Student: The target is a DUF1102 domain-containing protein from Halapricum desulfuricans: MYRERTATRRTVLGAVGAATVAGTSGCTDILGGGEPVTVRWTLEEVGSDEPLTDGREQELDPGSYFSDGFEIVETTEVAYSIEVLEGPNVNVFVLDERNQDAFDDDEEFTAIEESISIGVSFTEHPGIELDPGTYALIILNGDGEPENA

The starting design is an 81-residue minibinder: SIEELLNAKGPEEMSDEELIYLTKAAVERAKYLYKQGRPEDEEEIERLFSVARRGMRELYRRHKDTEAYKNGEGGNIDKLQ

Predicted complex (target, then binder):
């Protein structure tokens, strides 16, 4: 079971190419502040040996995020593992299709409540029950959070 | 040490305090080795992360019905209790 609340994503607008745009107010260390992160992850259905999505050494510039979509065909439990190999902690959460659109449009969004990990460098996160639908795993190198964080 | 605990017993026989130590120590060492960038350490890095995942999974198994885990805070060992 999961819960949703509406959120605004204004601070999450990291976007593709953040390394070249890396402007934050004040100062830059690419040009603006923050540090890149190197992360790896897996997301899988509990009981399956094949991941729904995974990545071994994904680099995320400051303010940028990774998004990977997946489909659930029958109500099931999923789990993810996140390991930050270098750099700052990340925010991680799962969005359903409507909230992916809100996230992309810089509008209020909510995440699957049981999926939310804020400010983590290592997590093993089981216990995420998803009904059939289209979802995305988000890994964010930045301060943005869903409203229900 | 990590190896002393692992040689003595499996995760299911460890206390919560031992599991937390094991998990944190394994992650810290894996990150240290990763930063050194030596190819010969790759296998050990994976082993250490596997140890940390096992420790965290056992903590989850024990505490999954507590308020903290039910509220989506699972996997953050500093929030156990």
């Amino acid at each position: 079971m999961y819960r949703e609340r509406t959120a605004t994503r204004r601070t999450v607008l990291g976007a593709v190419g953040a390394a070249t745009v890396a402007g934050t107010s004040g100062c830059t260390d690419i040009l603006g502040g923050g540090e890149p992160v190197t992360v790896r992850w897996t997301l899988e259905e509990v009981g399956s040996d094949e991941p729904l999505t995974d990545g071994r050494e994904q680099e995320l510039d400051p303010g940028s995020y990774f998004s990977d979509g997946f489909e659930i065909v029958e109500t099931t439990e999923v789990a993810y593992s996140i390991e930050v190999l270098e750099g700052p902690n990340v925010n991680v959460f799962v969005l359903d299709e409507r909230n992916q659109d809100a996230f992309d449009d810089d509008e209020e969004f909510t995440a699957i409540e049981e999926s939310i990990s804020i400010g983590v460098s290592f997590t093993e996160h089981p216990g995420i029950e998803l009904d059939p639908g289209t979802y995305a795993l988000i890994i964010l190198n930045g301060d943005g959070e869903p409203e229900n964080a | 040490s990590i190896e002393e605990l692992l040689n003595a017993k499996g995760p299911e026989e460890m206390s919560d305090e031992e599991l937390i130590y094991l998990t944190k120590a394994a992650v810290e060492r894996a990150k240290y080795l990763y930063k050194q960038g030596r190819p010969e350490d790759e296998e050990e890095i994976e082993r250490l992360f596997s140890v940390a995942r096992r420790g965290m999974r056992e903590l989850y198994r024990r505490h999954k019905d507590t308020e903290a885990y039910k509220n989506g805070e699972g996997g953050n060992i500093d929030k156990l209790q």

How does it sit?

Tutor: All the structures and binding outcomes here are computed from models, not measured. The binder lays its second and third helices against a surface made mostly of strands. Its Val27, Phe49, Ala52, Arg53 and Met56 surround the target's Phe122, while its Tyr34 rests against target Glu57, Leu85 and Glu86. Binder Glu46, Arg53 and Arg57 form salt bridges with target Arg40, Glu83 and Glu124, respectively.

Student: With that as the baseline, does the T23I mutant bind the target better?

Tutor: Yes, it is predicted to outperform the baseline. Thr23, on helix 2, only grazes the target's Phe122, whereas isoleucine packs against it. A larger, nonpolar side chain probably suits that aromatic ring better. This mutant becomes the baseline.

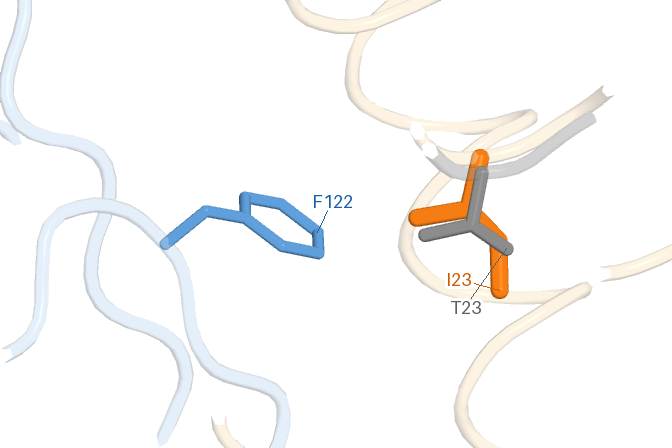
T23I beside target Phe122, with the old side chain gray, the new one orange and the target blue. Dashes in these pictures mark polar contacts in a single prediction; the description keeps to bonds found in a majority of the models.

Student: What happens to binding with A52I, R57A and N71Q?

Tutor: Predicted binding gets much weaker, and no reliable pose emerges. In the baseline, Ala52 touches target Phe122, Arg57 pairs with target Glu124, and Asn71 has no lasting contact. Crowding by isoleucine or removal of the salt bridge could be responsible.

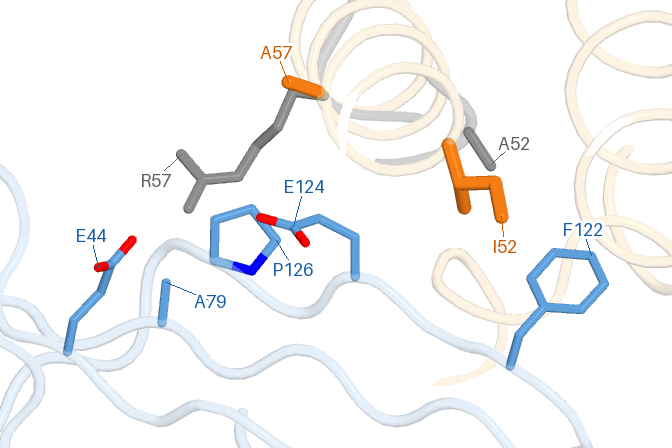
R57A and A52I, with target Phe122, Glu124 and Pro126.

Student: What's the binding outcome of M56V?

Tutor: A predicted reduction. Valine still meets target Phe122 and Glu124, as methionine does, but binder Ile23 loses its hold on Phe122. The shorter, branched side chain may fill this part of helix 3 less well.

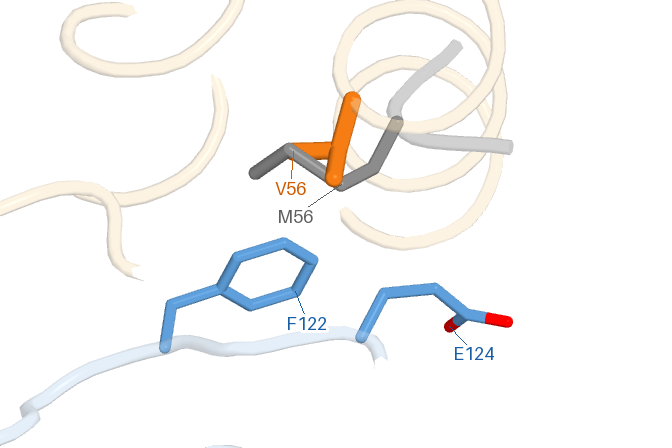
M56V, with target Phe122 and Glu124.

Student: Does M56T outperform the baseline?

Tutor: No, it underperforms badly in the prediction. Threonine touches the same two target residues, so contacts alone don't explain the drop. It resembles valine in shape but carries a hydroxyl, suggesting that polarity adds to the cost of shortening.

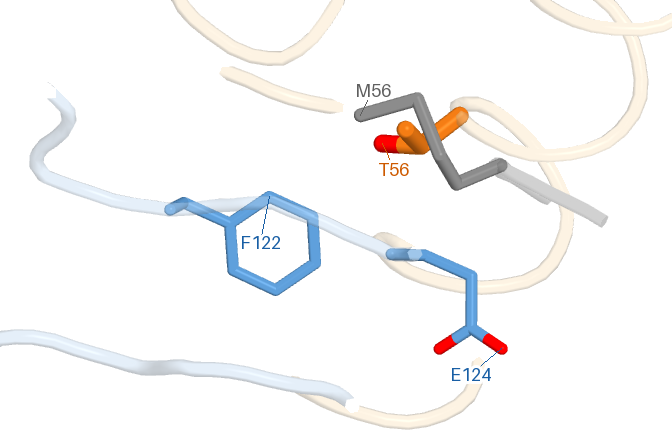
M56T, with target Phe122 and Glu124.

Student: What if we go with Y34P?

Tutor: Binding is expected to weaken sharply, with no dependable pose. The baseline's Tyr34 hydrogen-bonds to target Glu57 and lies against Leu85 and Glu86. Proline removes both ring and hydroxyl, and probably disrupts helix 2 as well.

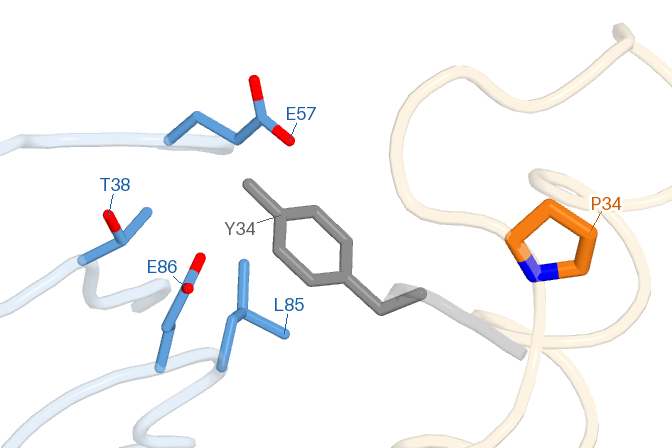
Y34P laid onto the baseline's pose, with target Thr38, Glu57, Leu85 and Glu86.

Student: What's the outcome of R29E, G74Q and G75L?

Tutor: A large predicted improvement, making this the baseline. In the binder's loop, Leu75 keeps glycine's backbone hydrogen bond to target Thr123 and adds packing against His125. Positions 29 and 74 make no lasting contact before or after. The added packing may help, as may a stiffer loop with fewer glycines, but no substitution is tested alone.

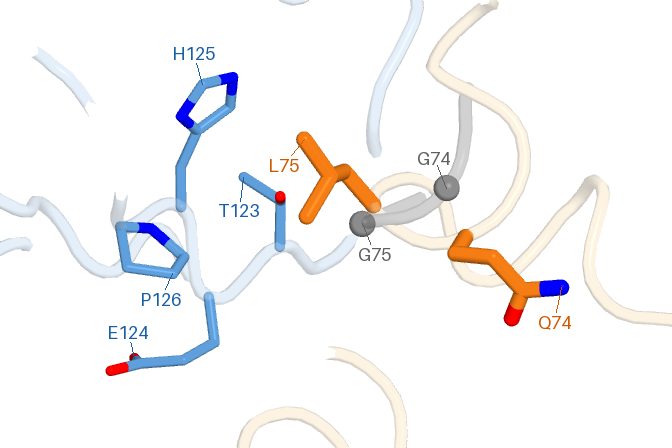
G75L and G74Q, with target Thr123, Glu124, His125 and Pro126.

Student: Does the F49I, M56Q, N76S mutant beat that baseline?

Tutor: No, its predicted binding is far weaker. Phe49, on helix 3, spans target Glu83, Leu85 and Phe122, but isoleucine reaches only Glu83. Gln56 loses contact with target Glu124, and Ser76 lacks asparagine's hydrogen bond to the target's Gly119 backbone. Any of these losses could matter.

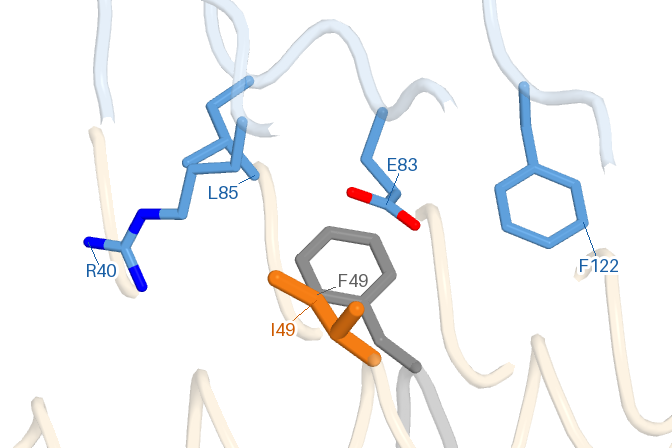
F49I, with target Arg40, Glu83, Leu85 and Phe122.

Student: What happens with E4A, M56N and D65G?

Tutor: Modelled binding gets much weaker. Asn56 touches target Phe122 and hydrogen-bonds to the Glu124 backbone, but the pose shifts and binder Phe49 leaves Phe122. This fits a preference for methionine at 56. Positions 4 and 65 lack steady target contacts, though glycine could destabilize helix 3.

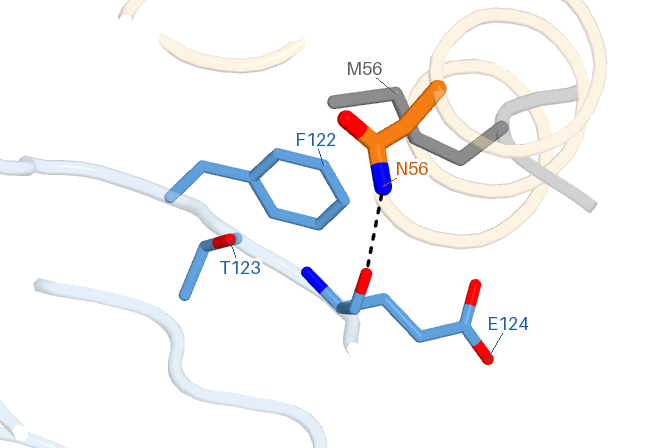
M56N, with target Phe122, Thr123 and Glu124.

Student: What's the outcome of I45V, Y69R and L75I?

Tutor: A predicted reduction, again with a shifted pose. Ile75 loses leucine's packing on target His125 and its backbone bond to Thr123, perhaps because branching near the backbone fits the loop poorly. Val45 gives up a glancing contact with target Arg40, and Arg69, like tyrosine, only brushes target Pro126.

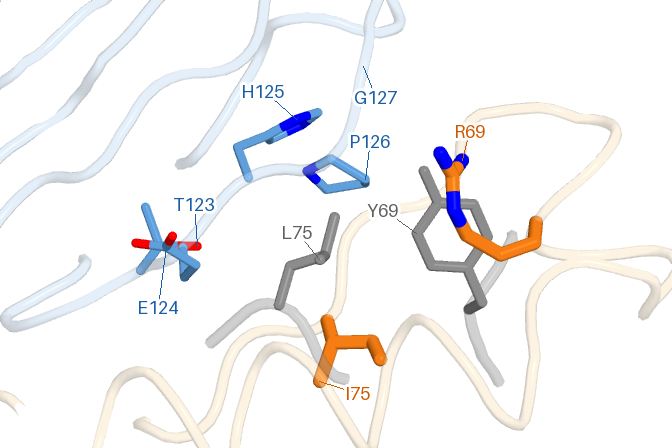
L75I and Y69R, with target residues Thr123 through Gly127.

Student: Does R54A with H63F outperform the baseline?

Tutor: Yes, according to the prediction, so it becomes the baseline. Neither helix 3 position has steady target contact before or after, so the effect is presumably indirect. Binder Phe49 now reaches target Arg40 and binder Lys64 meets target Pro126, but other contacts vanish, including Leu75's bond to target Thr123. The contacts don't clearly explain the gain.

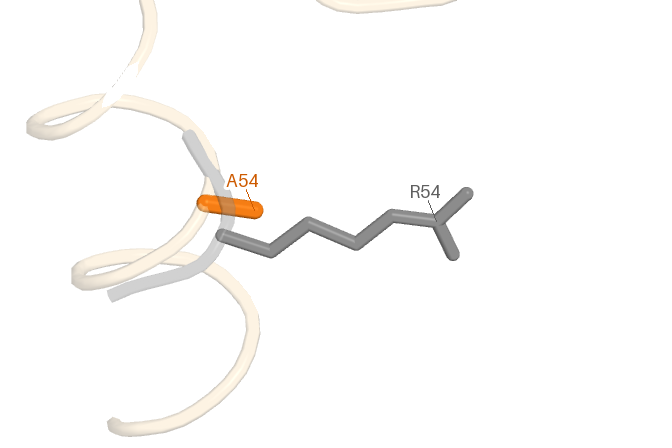
R54A, with no target residue close enough to be drawn.

Student: What happens if we use Y34F and R53Y?

Tutor: Predicted binding falls steeply. Phe34 keeps its packing but cannot hydrogen-bond to target Glu57. Tyr53 hydrogen-bonds to target Ser81 and Glu83, but forfeits arginine's salt bridge with Glu83. These acidic residues may need their original partners, although the two effects can't be separated.

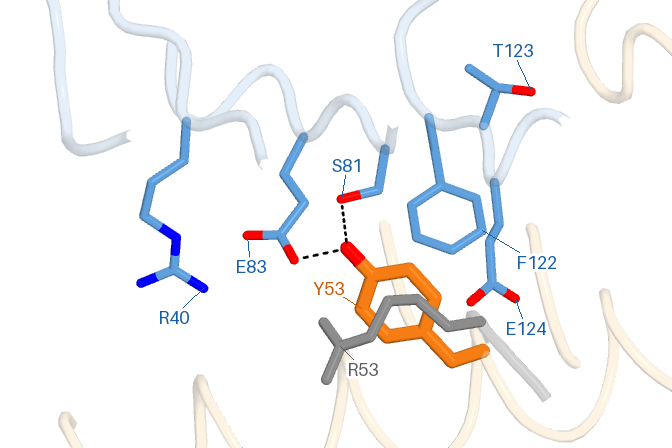
R53Y, with target Arg40, Ser81, Glu83, Phe122 and Glu124.

Student: What's the outcome of E46R and F49Y?

Tutor: No meaningful shift is predicted, and the baseline stays. Arg46 loses glutamate's salt bridge with target Arg40. Tyr49 also leaves Arg40 but keeps phenylalanine's packing on target Glu83, Leu85 and Phe122. That suggests the bridge is dispensable and either ring serves, unless the substitutions offset each other.

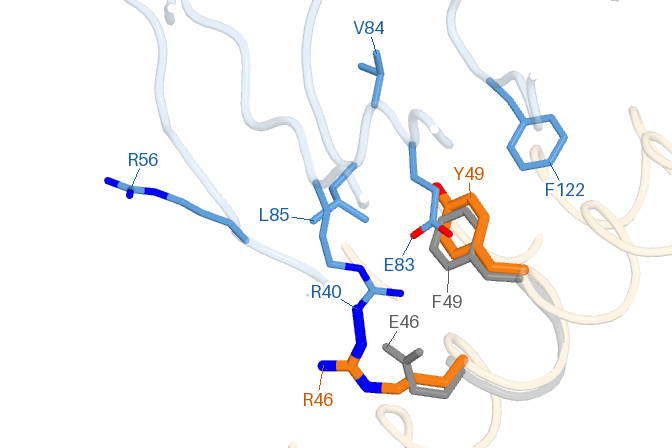
F49Y and E46R, with target Arg40, Arg56, Glu83, Leu85 and Phe122.

Student: Does the I23F, Y34F, D78Q mutant do better than the baseline?

Tutor: No, it is predicted to do far worse and has no trustworthy pose. Phenylalanine may be too bulky where Ile23 meets target Phe122. Phe34 again lacks the hydroxyl for target Glu57, and glutamine may not reproduce the hydrogen bonds from the loop's Asp78 to target Asn89 and Ser121.

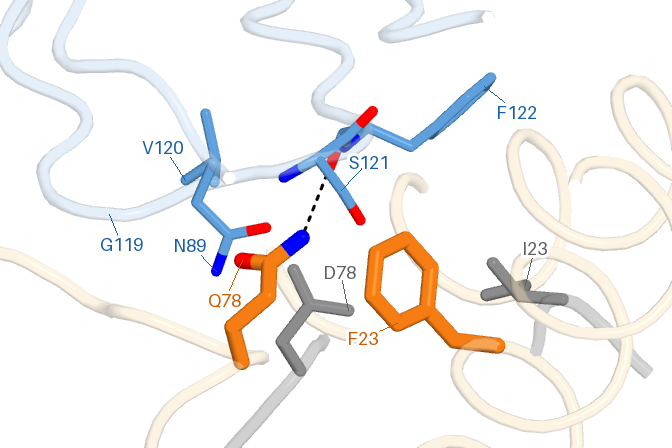
D78Q and I23F, with target Asn89, Ser121 and Phe122.

Student: What happens with I23M and A52V?

Tutor: Expected binding gets much weaker. Val52 touches target Phe122 as alanine does, but Met23 loses isoleucine's contact with that ring, and binder Val27 comes away too. Valine may push the ring from helix 2, or methionine may simply fit poorly.

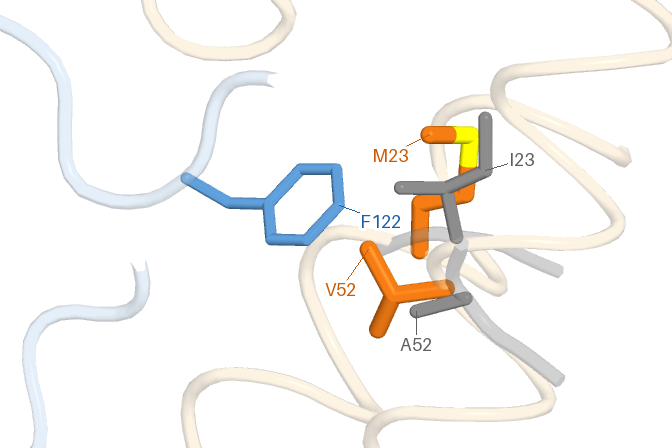
A52V and I23M, with target Phe122.

Student: What's the outcome of K31E, Q74M and N76F?

Tutor: A large predicted reduction, without a credible pose. In the current baseline, Gln74 hydrogen-bonds to the target's Ile118 backbone, and Asn76 to that of Ile118 and Gly119. Nonpolar side chains cannot supply such bonds. Lys31 only skims the target, but glutamate there might be repelled by this acidic surface.

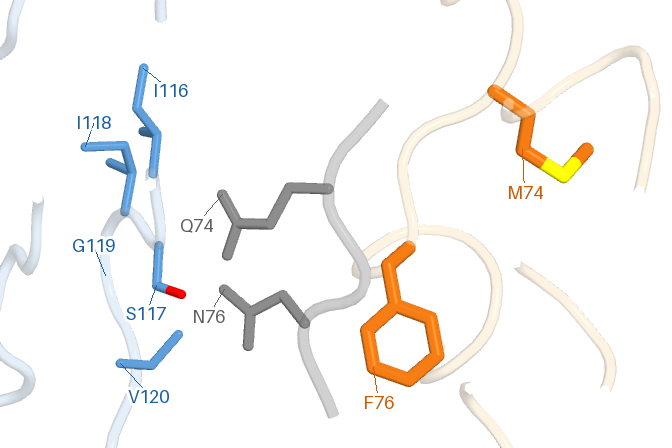
N76F and Q74M laid onto the baseline's pose, with target residues Ile116 through Val120.

Student: Does E46D with A52M outperform the baseline?

Tutor: No, it falls far short in the prediction. Asp46 keeps the salt bridge to target Arg40 and adds one to target Arg56. Met52 contacts target Phe122, but binder Phe49 and Arg53 both lose that ring. Methionine plausibly crowds them out, which would fit the poor results of the other mutants with larger residues at 52.

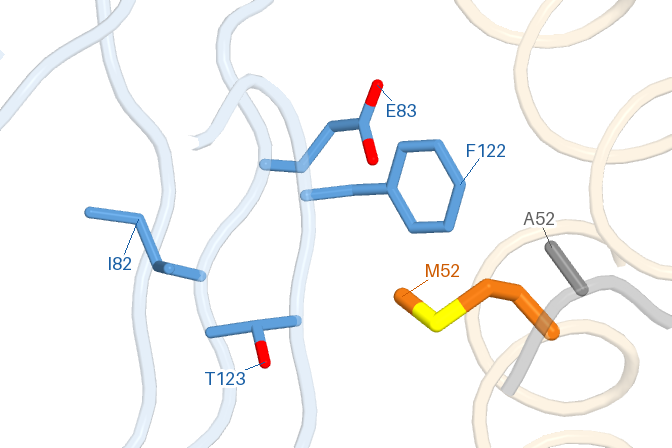
A52M, with target Ile82, Glu83, Phe122 and Thr123.

Student: Which design comes out best overall?

Tutor: The one carrying T23I, R29E, G74Q, G75L, R54A and H63F. It has a confidently modelled interface and is predicted to bind far better than the start: SIEELLNAKGPEEMSDEELIYLIKAAVEEAKYLYKQGRPEDEEEIERLFSVARAGMRELYRRFKDTEAYKNGEQLNIDKLQ

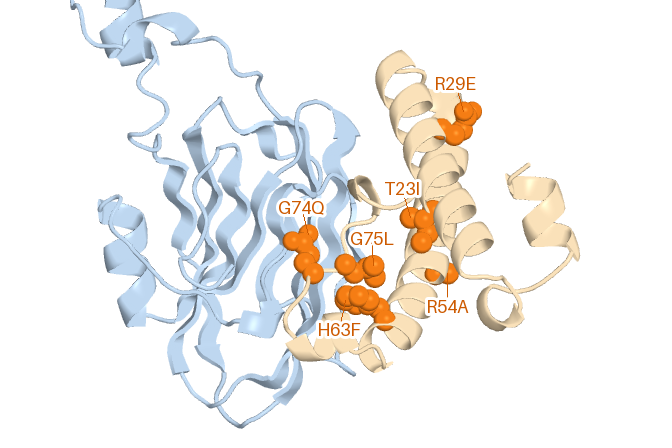
The final complex, with the target pale blue, the binder pale orange and side chains that differ from the start as orange spheres.

Student: So what does this target want from a binder?

Tutor: The predictions favor a snug, largely nonpolar cradle for its Phe122: isoleucine at binder position 23, Val27, an aromatic ring at 49, a small residue at 52 and long, nonpolar methionine at 56. Around that, the best design meets target Glu57 with Tyr34, Glu83 with Arg53, and Glu124 with Arg57. Its loop carries Leu75 and uses polar Gln74, Asn76 and Asp78 to hydrogen-bond along the target's Ile118 to Ser121. The salt bridge from binder Glu46 looks less important.

The predictions argue against proline at 34 and short or polar residues at 56. They also disfavor bulk at 52 and the removal of those polar partners, though that evidence comes from combined substitutions.